# Antibody Fv variants against the chaperone NapD

Target, NapD from Alphaproteobacteria: MPATECPSRREILTGRLSDHPVVAEAHVSSLVVHVRPEQAASARVAMECMPGVEIHAAAAGKLIVTLETESDAEIVTRLNAISLLDGVMSAALVFHHVEADAGSAAGRA

Starting Fv: VH: QVQLVQSGAEVKKPGSSVKVSCKASGYTFEDSDISWVRQAPGQGLEYLGIIDPYVGYTNYNEKFKGRVTITADKSTSTAYMELSSLRSEDTAVYYCARAEVDLEEMSSSLDVWGQGTMVTVSS VL: DVVMTQSPLSLPVTLGQPASISCRSSQSRLRSIVNSFLYWFQQRPGQSPRRLIYKASNRYSGVPDRFSGSGSGTDFTLKISRVEAEDVGVYYCMQSRRNPGTFGQGTKLEIK

Here is the predicted structure of the unmutated complex.
């Protein structure tokens, strides 16, 4: 069904963070996403193809989803994209955590 | 009381298949995922895969891709794990376990385990 | 794939003494979110595994308070403050950031 790779993931890179000194931070968020049964499979595939999105668990159409981003603004962008997926009834942020991104240019000003 | 009761022990020849059942009771079957985990004699736990009975969605451990099939029958509240092309190293106890989600803690755990099913693969 | 490495694999302990079990996740995929999906299980001889700790440090109901979990990032520890005879068995860490999850190799705790 899906290709061996998600071409839309590679094509949907949503721009660069900054052209100048940048603090390297990893934003990790946990979401509850509620999906209709009829679209649950397709909604899961769509979310799994989004950058930094992973599905960890499900119960009766409520999904625990994590989102890794480089900024607060990207959290909002991804939440909105998930909310607009066919069959998604709601997407709610539950946790948001910021940490230094190991192996990247931490502390960019 | 939540229970998972598995089918009985099996002895199989190499190259054959085995299908282990896991009957759930004491909760709404499609509300929780069912995981399958195995344990070879004297060895550790090894995850095989998981099924969401609500919609039939499955995820498998890549090591077993192509050989394992996990299904669920909502009408009998029973999950199944089938492993094909059996080898002697597939000799193990096979467990089912309920993957319970706690949305307040944003966590998922294997909270109830079946009693295990011994599958012996020998010529 | 995430690899969970436990040490020691065999842990003989004198009754009443403390025990400490280490679990390390592979570094190529780890961030602090692993704490949210890090679990410990206990398997007594001849029994199915049972849950012990969730989110790296939280005990499930019915787990004695001599069990404690700690750690973050890549390194996690399960401690038993005073080992009792009923603690004999094998202990597993598990990470479930992705389904299906990954177990460590197990640590066999024995009374010497």
């Amino acid at each position: 069904m899906p290709a061996t790779e998600c071409p839309s993931r590679r094509e949907i890179l949503t721009g660069r963070l900054s052209d100048h000194p940048v603090v390297a931070e990893a934003h990790v968020s946990s979401l509850v996403v509620h999906v209709r049964p009829e679209q649950a499979a397709s909604a899961r595939v769509a979310m799994e193809c989004m950058p930094g999105v992973e599905i960890h668990a499900a119960a009766a159409g409520k999904l625990i989803v994590t989102l890794e981003t480089e900024s607060d603004a990207e959290i909002v962008t991804r939440l909105n994209a998930i909310s607009l997926l066919d069959g998604v009834m709601s997407a709610a942020l539950v946790f948001h955590h910021v940490e230094a991104d190991a192996g990247s240019a931490a502390g960019r000003a | 009381q939540v229970q998972l009761v598995q089918s009985g022990a099996e002895v199989k020849k190499p190259g054959s298949s085995v299908k282990v059942s896991c009957k759930a009771s004491g909760y709404t079957f499609e509300d929780s995922d069912i995981s399958w985990v195995r344990q070879a004699p004297g060895q550790g736990l090894e995850y095989l895969g998981i099924i969401d009975p609500y919609v039939g969605y499955t995820n498998y451990n890549e090591k077993f891709k192509g050989r394992v099939t996990i299904t669920a029958d909502k009408s009998t509240s029973t999950a199944y794990m089938e492993l094909s092309s059996l080898r002697s190293e597939d000799t193990a106890v096979y467990y089912c376990a309920r993957a319970e989600v706690d949305l307040e803690e944003m966590s998922s755990s294997l909270d109830v385990w079946g009693q295990g099913t011994m599958v012996t693969v020998s010529s | 794939d995430v690899v969970m490495t436990q040490s020691p694999l065999s842990l003989p302990v004198t009754l009443g003494q403390p025990a400490s079990i280490s679990c390390r996740s592979s570094q190529s995929r780890l961030r602090s979110i692993v704490n949210s999906f890090l679990y410990w299980f206990q398997q007594r001889p001849g029994q199915s595994p049972r849950r012990l700790i969730y989110k790296a440090s939280n005990r499930y109901s019915g787990v004695p308070d001599r069990f404690s979990g700690s750690g973050s990032g890549t390194d996690f520890t399960l401690k038993i403050s005073r080992v009792e005879a009923e603690d004999v068995g094998v202990y597993y860490c598990m990470q479930s950031r992705r389904n299906p999850g990954t177990f460590g190799q197990g640590t066999k705790l024995e009374i010497k």

All complexes described here were computer models, and the binding outcomes were predicted from them rather than measured.

## 1. H:Y54->H

H:Y54 in CDR-H2 rested against target P37, A60 and G61 (H: and L: mark the sequentially numbered heavy and light chains, and target residues have no prefix). With histidine there, the modelled interaction got weaker than in the starting design, which remained the template. The smaller, more polar ring kept only P37, suggesting that tyrosine was better at spanning these target loops.

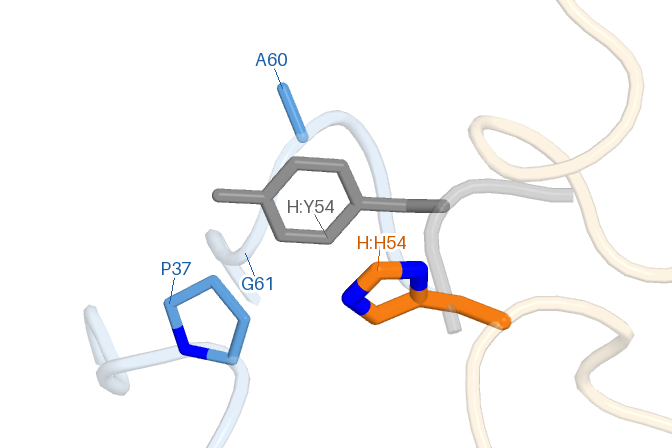
H:Y54->H beside target P37, A60 and G61, with the old side chain gray, the new one orange and target residues blue. Only one of the repeated predictions is pictured each time, with dashes for its possible hydrogen bonds; the text counts only contacts that most of the models share.

## 2. H:L103->N + L:I33->L

H:L103 in CDR-H3 lay against V32, K62 and I64, while L:I33 in CDR-L1 touched V28 and T66. The pair came out behind in the prediction. L:L33 kept those light-chain contacts and added F95, but H:N103 exchanged its packing for a hydrogen bond to K62. Lost hydrophobic cover was the likely cost, although neither edit was tested alone.

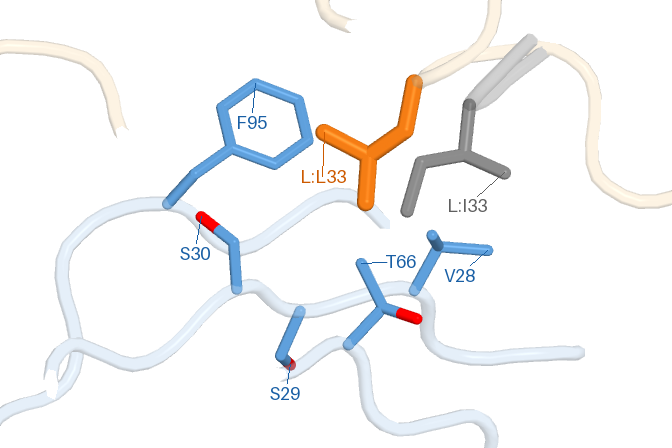
L:I33->L near target V28, T66 and F95.

## 3. H:S108->V

H:S108 in CDR-H3 only grazed A57. Valine made the modelled interaction stronger, and this variant became the template. The new side chain packed against A57, probably offering the alanine methyl a better partner than a hydroxyl had.

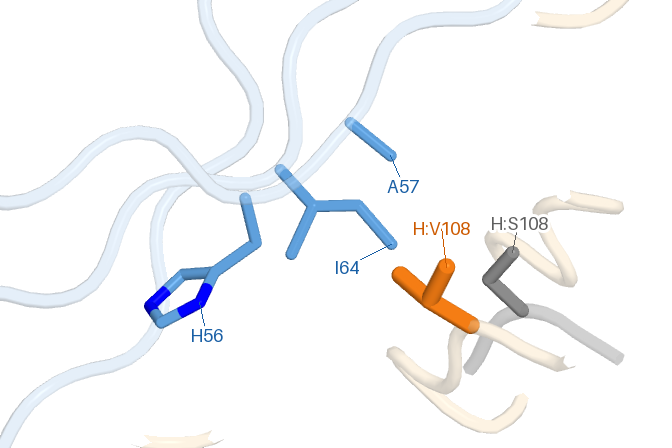
H:S108->V with target H56, A57 and I64.

## 4. H:E30->T + H:D52->S + L:R97->S

H:E30 in CDR-H1 brushed A60, and H:D52 in CDR-H2 formed a salt bridge with R44. L:R97 in CDR-L3 paired with E54 and E68, and also packed against and hydrogen-bonded to T66. The variant came out ahead in the prediction, and all three edits were carried forward.

The replacements made only glancing contacts, while H:Y57 gave up its hydrogen bond to E48 to pack against I55 and bond to its backbone. Smaller residues may have let the loops settle better on that strand, outweighing the lost salt bridges. No single edit could be credited.

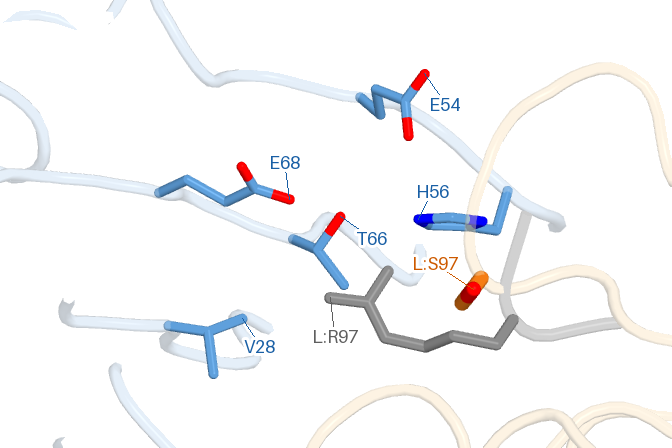
L:R97->S among target E54, H56, T66 and E68.

## 5. H:D33->A + H:M106->L + L:N99->S

H:D33 in CDR-H1 sat against A57 and A58 and hydrogen-bonded to the A58 backbone. H:M106 in CDR-H3 covered S30, L31, V32, I64, V94 and F95, and L:N99 in CDR-L3 bonded to E54 and the I55 backbone. Together the edits weakened the modelled interaction and were dropped.

H:L106 missed L31 and V32, and L:S99 lost the I55 bond. H:A33 made little contact, though H:S52 took over the A58 bond. Leucine's shorter reach plausibly contributed, but the effects could not be separated.

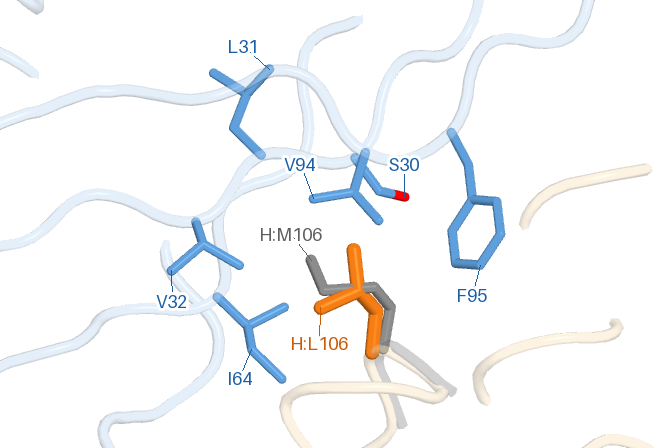
H:M106->L over target S30, L31, V32, I64, V94 and F95.

## 6. H:V101->F

H:V101 in CDR-H3 nestled against A57, A58, A59 and I64. Phenylalanine came out far behind the template in the prediction. It retained only A59 and I64, while H:D33 lost its packing against A57 and H:M106 lost L31. The ring was probably too bulky for such a close approach to the strand.

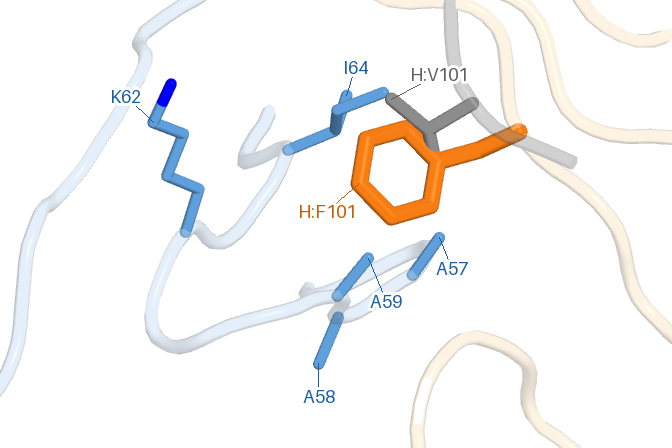
H:V101->F against target A57, A58, A59 and I64.

## 7. H:S32->D + L:R98->K

H:S32 in CDR-H1 hardly reached A58, and L:R98 in CDR-L3 formed a salt bridge with E68. The prediction was essentially unchanged, so the template stayed. H:D32 remained peripheral, L:K98 paired with E54 instead, and H:V101 lost A57. One salt bridge may simply have substituted for another.

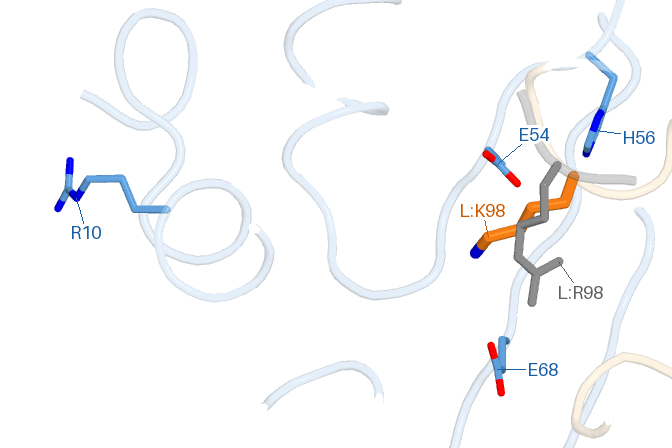
L:R98->K near target E54, H56 and E68.

## 8. L:R98->K

This variant changed only L:R98, the salt-bridge partner of E68. It finished about level with the template in the prediction and was not kept. Lysine preserved the E68 bridge here, suggesting that either positive side chain suited this acidic patch.

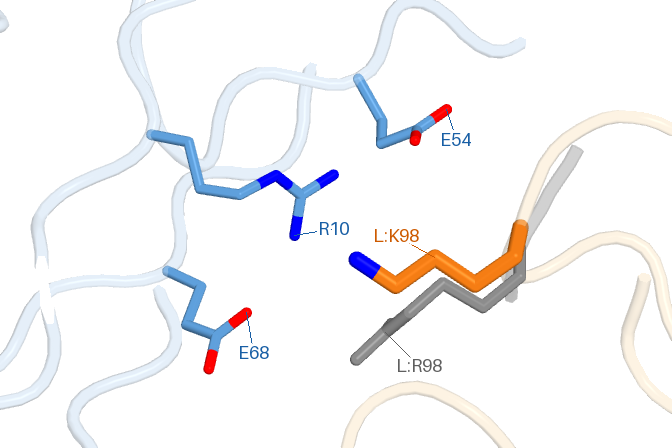
L:R98->K with target R10, E54 and E68.

## 9. H:D33->Y + L:I33->K

H:D33 lay against A57 and A58, bonded to the latter's backbone, and L:I33 covered V28 and T66. The modelled interaction got much weaker, and the template was retained. The variant could not be placed reliably on the target, so no contacts could explain the result. Crowding by tyrosine and a charge beside V28 were both possible causes.

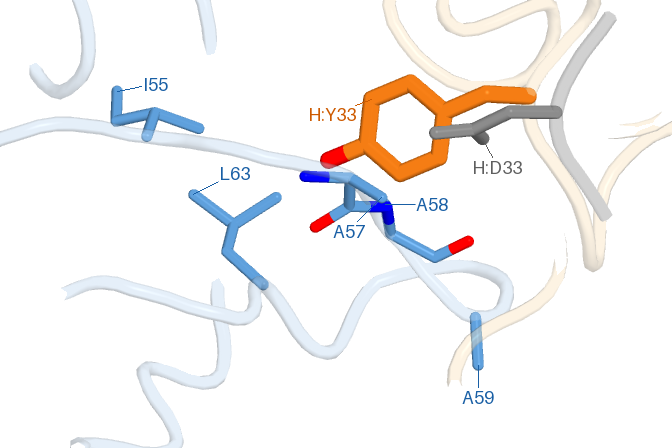
H:D33->Y laid onto the template's pose, near target A57, A58 and A59.

## 10. H:V55->G + H:Y57->E

In CDR-H2, H:V55 touched V35, P37 and A40, while H:Y57 packed against R44 and I55 and bonded to the I55 backbone. The prediction put this pair behind the template.

H:E57 formed a salt bridge with R44 and touched A40 and A41, and H:Y54 gained V35 and R36. However, glycine offered almost no packing and the I55 contacts disappeared, losses that apparently outweighed the gains.

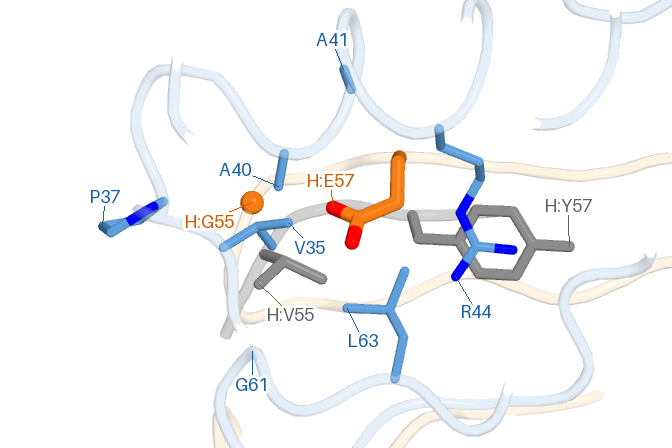
H:V55->G + H:Y57->E beside target V35, P37, A40, A41 and R44.

## 11. L:R29->V

L:R29 in CDR-L1 made only marginal contact with E25, A26 and E99. Valine left the modelled interaction far weaker and was not adopted. It found no stable partner, the pose shifted, and the heavy chain lost some of its packing against A57 and P37. Arginine may have helped orient the Fv through attraction to nearby acidic residues, though its direct contacts did not explain so large a loss.

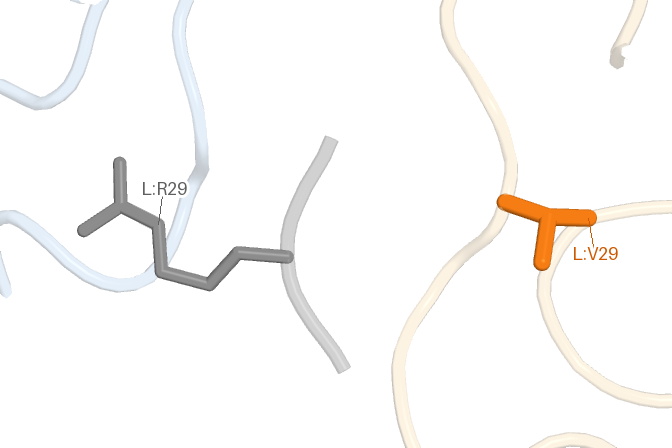
L:R29->V with the old binder laid onto the new pose and no target residue close enough to draw.

## 12. H:V55->Q + H:V101->M

H:V55 contacted V35, P37 and A40, and H:V101 contacted A57, A58, A59 and I64. This variant fell far behind the template in the prediction.

H:Q55 kept only A40. H:M101 added K62 and L63, but H:D33 lost its packing against A57 and A58, and H:Y54 lost G61. As with phenylalanine, extra bulk at H:101 may have displaced neighbouring loops, though glutamine could have shared the blame.

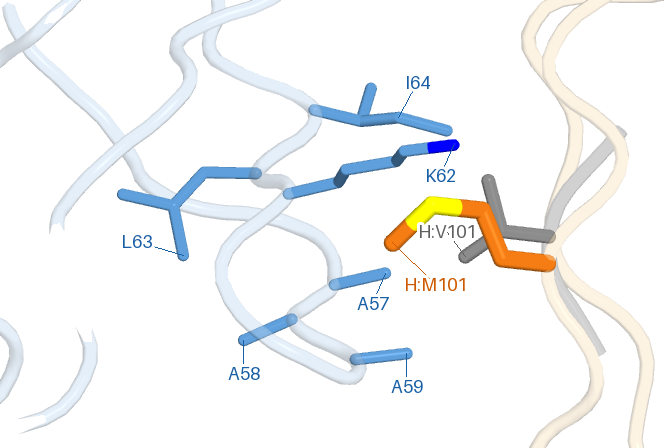
H:V101->M among target A57, A58, A59, K62, L63 and I64.

## 13. H:D33->V

H:D33, which packed against A57 and A58 and bonded to the A58 backbone, was edited alone. A much weaker modelled interaction resulted, leaving the template in place. Valine scarcely met either alanine. Although H:S52 picked up the A58 bond, H:V101 lost A57 and A58, and H:V55 lost P37. The beta-branched side chain probably disturbed the fit of adjacent loops.

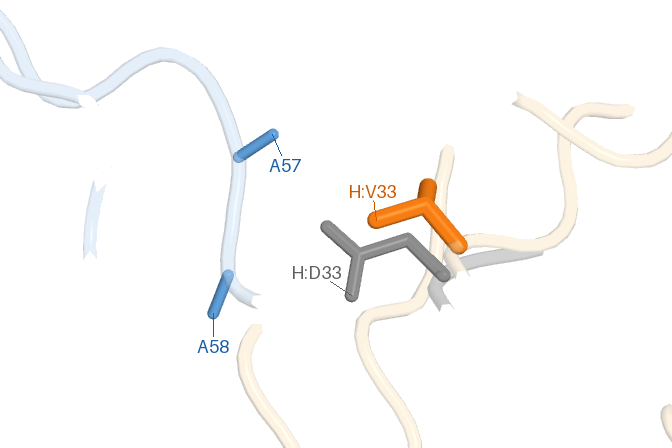
H:D33->V facing target A57 and A58.

## 14. H:S32->D + H:D33->A

H:S32 skimmed A58, next to the contacts of H:D33 with A57 and A58. The modelled interaction got stronger, and the pair entered the template.

Both new residues touched the target only lightly. H:S52 packed against A58 and bonded to its backbone, and H:L103 gained A59. Alanine may have made room without dislodging H:V101 as valine had. Neither edit was isolated, however: H:S32->D had appeared in neutral variant 7, and H:D33->A in unfavorable variant 5.

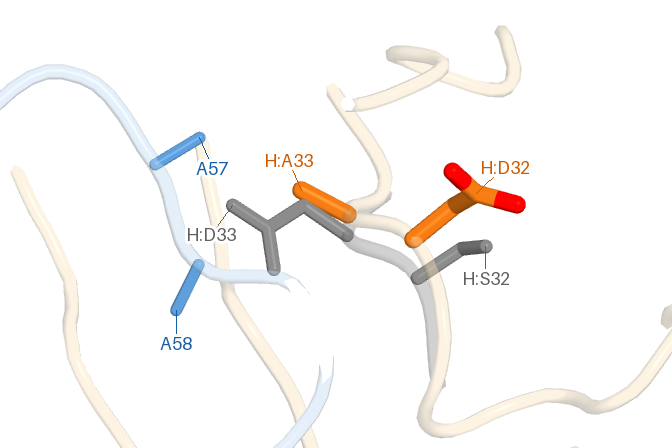
H:S32->D + H:D33->A next to target A57 and A58.

## 15. H:Y57->I + L:L30->I + L:F37->M

H:Y57 engaged R44 and I55. In CDR-L1, L:L30 touched A26, V28 and E68, and L:F37 touched H56 and T66. The prediction showed no clear difference, and the template stood.

H:I57 packed against R44 and L63, L:I30 kept only A26, and L:M37 kept only H56. New hydrogen bonds from H:N59 to R44 and the I55 backbone may have offset the losses.

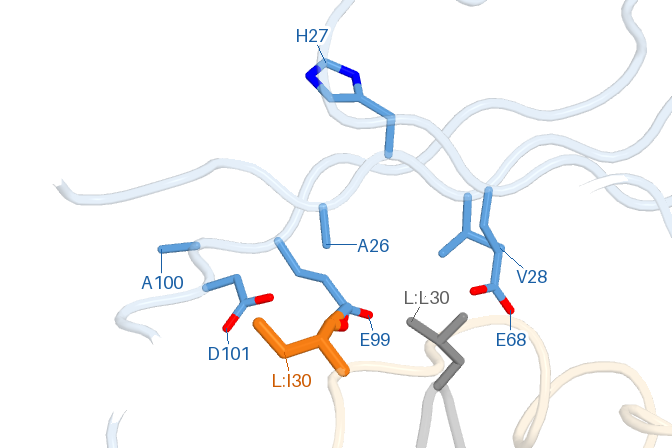
L:L30->I near target A26, V28 and E68.

## The best design and what the predictions favored

Variant 14 was the best overall: VH: QVQLVQSGAEVKKPGSSVKVSCKASGYTFTDDAISWVRQAPGQGLEYLGIISPYVGYTNYNEKFKGRVTITADKSTSTAYMELSSLRSEDTAVYYCARAEVDLEEMSVSLDVWGQGTMVTVSS VL: DVVMTQSPLSLPVTLGQPASISCRSSQSRLRSIVNSFLYWFQQRPGQSPRRLIYKASNRYSGVPDRFSGSGSGTDFTLKISRVEAEDVGVYYCMQSSRNPGTFGQGTKLEIK

It carried H:E30->T + H:S32->D + H:D33->A + H:D52->S + H:S108->V + L:R97->S and came out far ahead of the start in the prediction, with a confidently modelled interface.

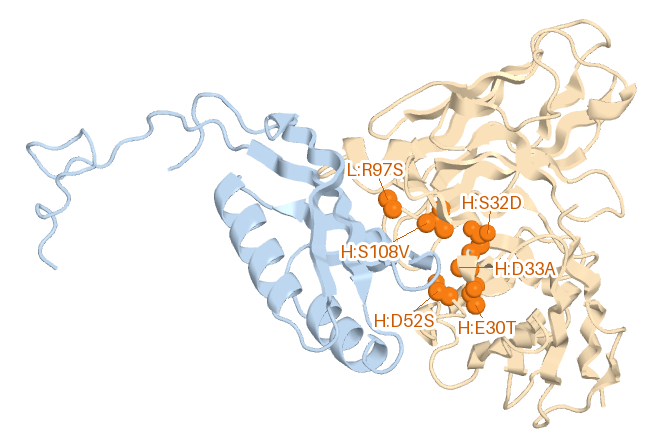
The final complex, with NapD pale blue, the Fv pale orange and side chains that differ from the start as orange spheres.

The predictions favored closely fitted hydrophobic side chains on NapD's strands: compact valines at H:101 and H:108 beside A57, with H:L103 and H:M106 around I64. H:Y54 and H:V55 covered the region near P37 and A40, while L:I33 covered V28 and T66. Small residues at H:33, H:52 and L:97 did well in combination, accompanied by hydrogen bonds to the backbones of I55 and A58.

Positive charge was favored at L:R29, which paired with D101 in the final model, and either arginine or lysine served at L:98. The predictions argued against bulk at H:101, valine at H:33 or L:29, and combinations that traded hydrophobic packing for a new polar contact.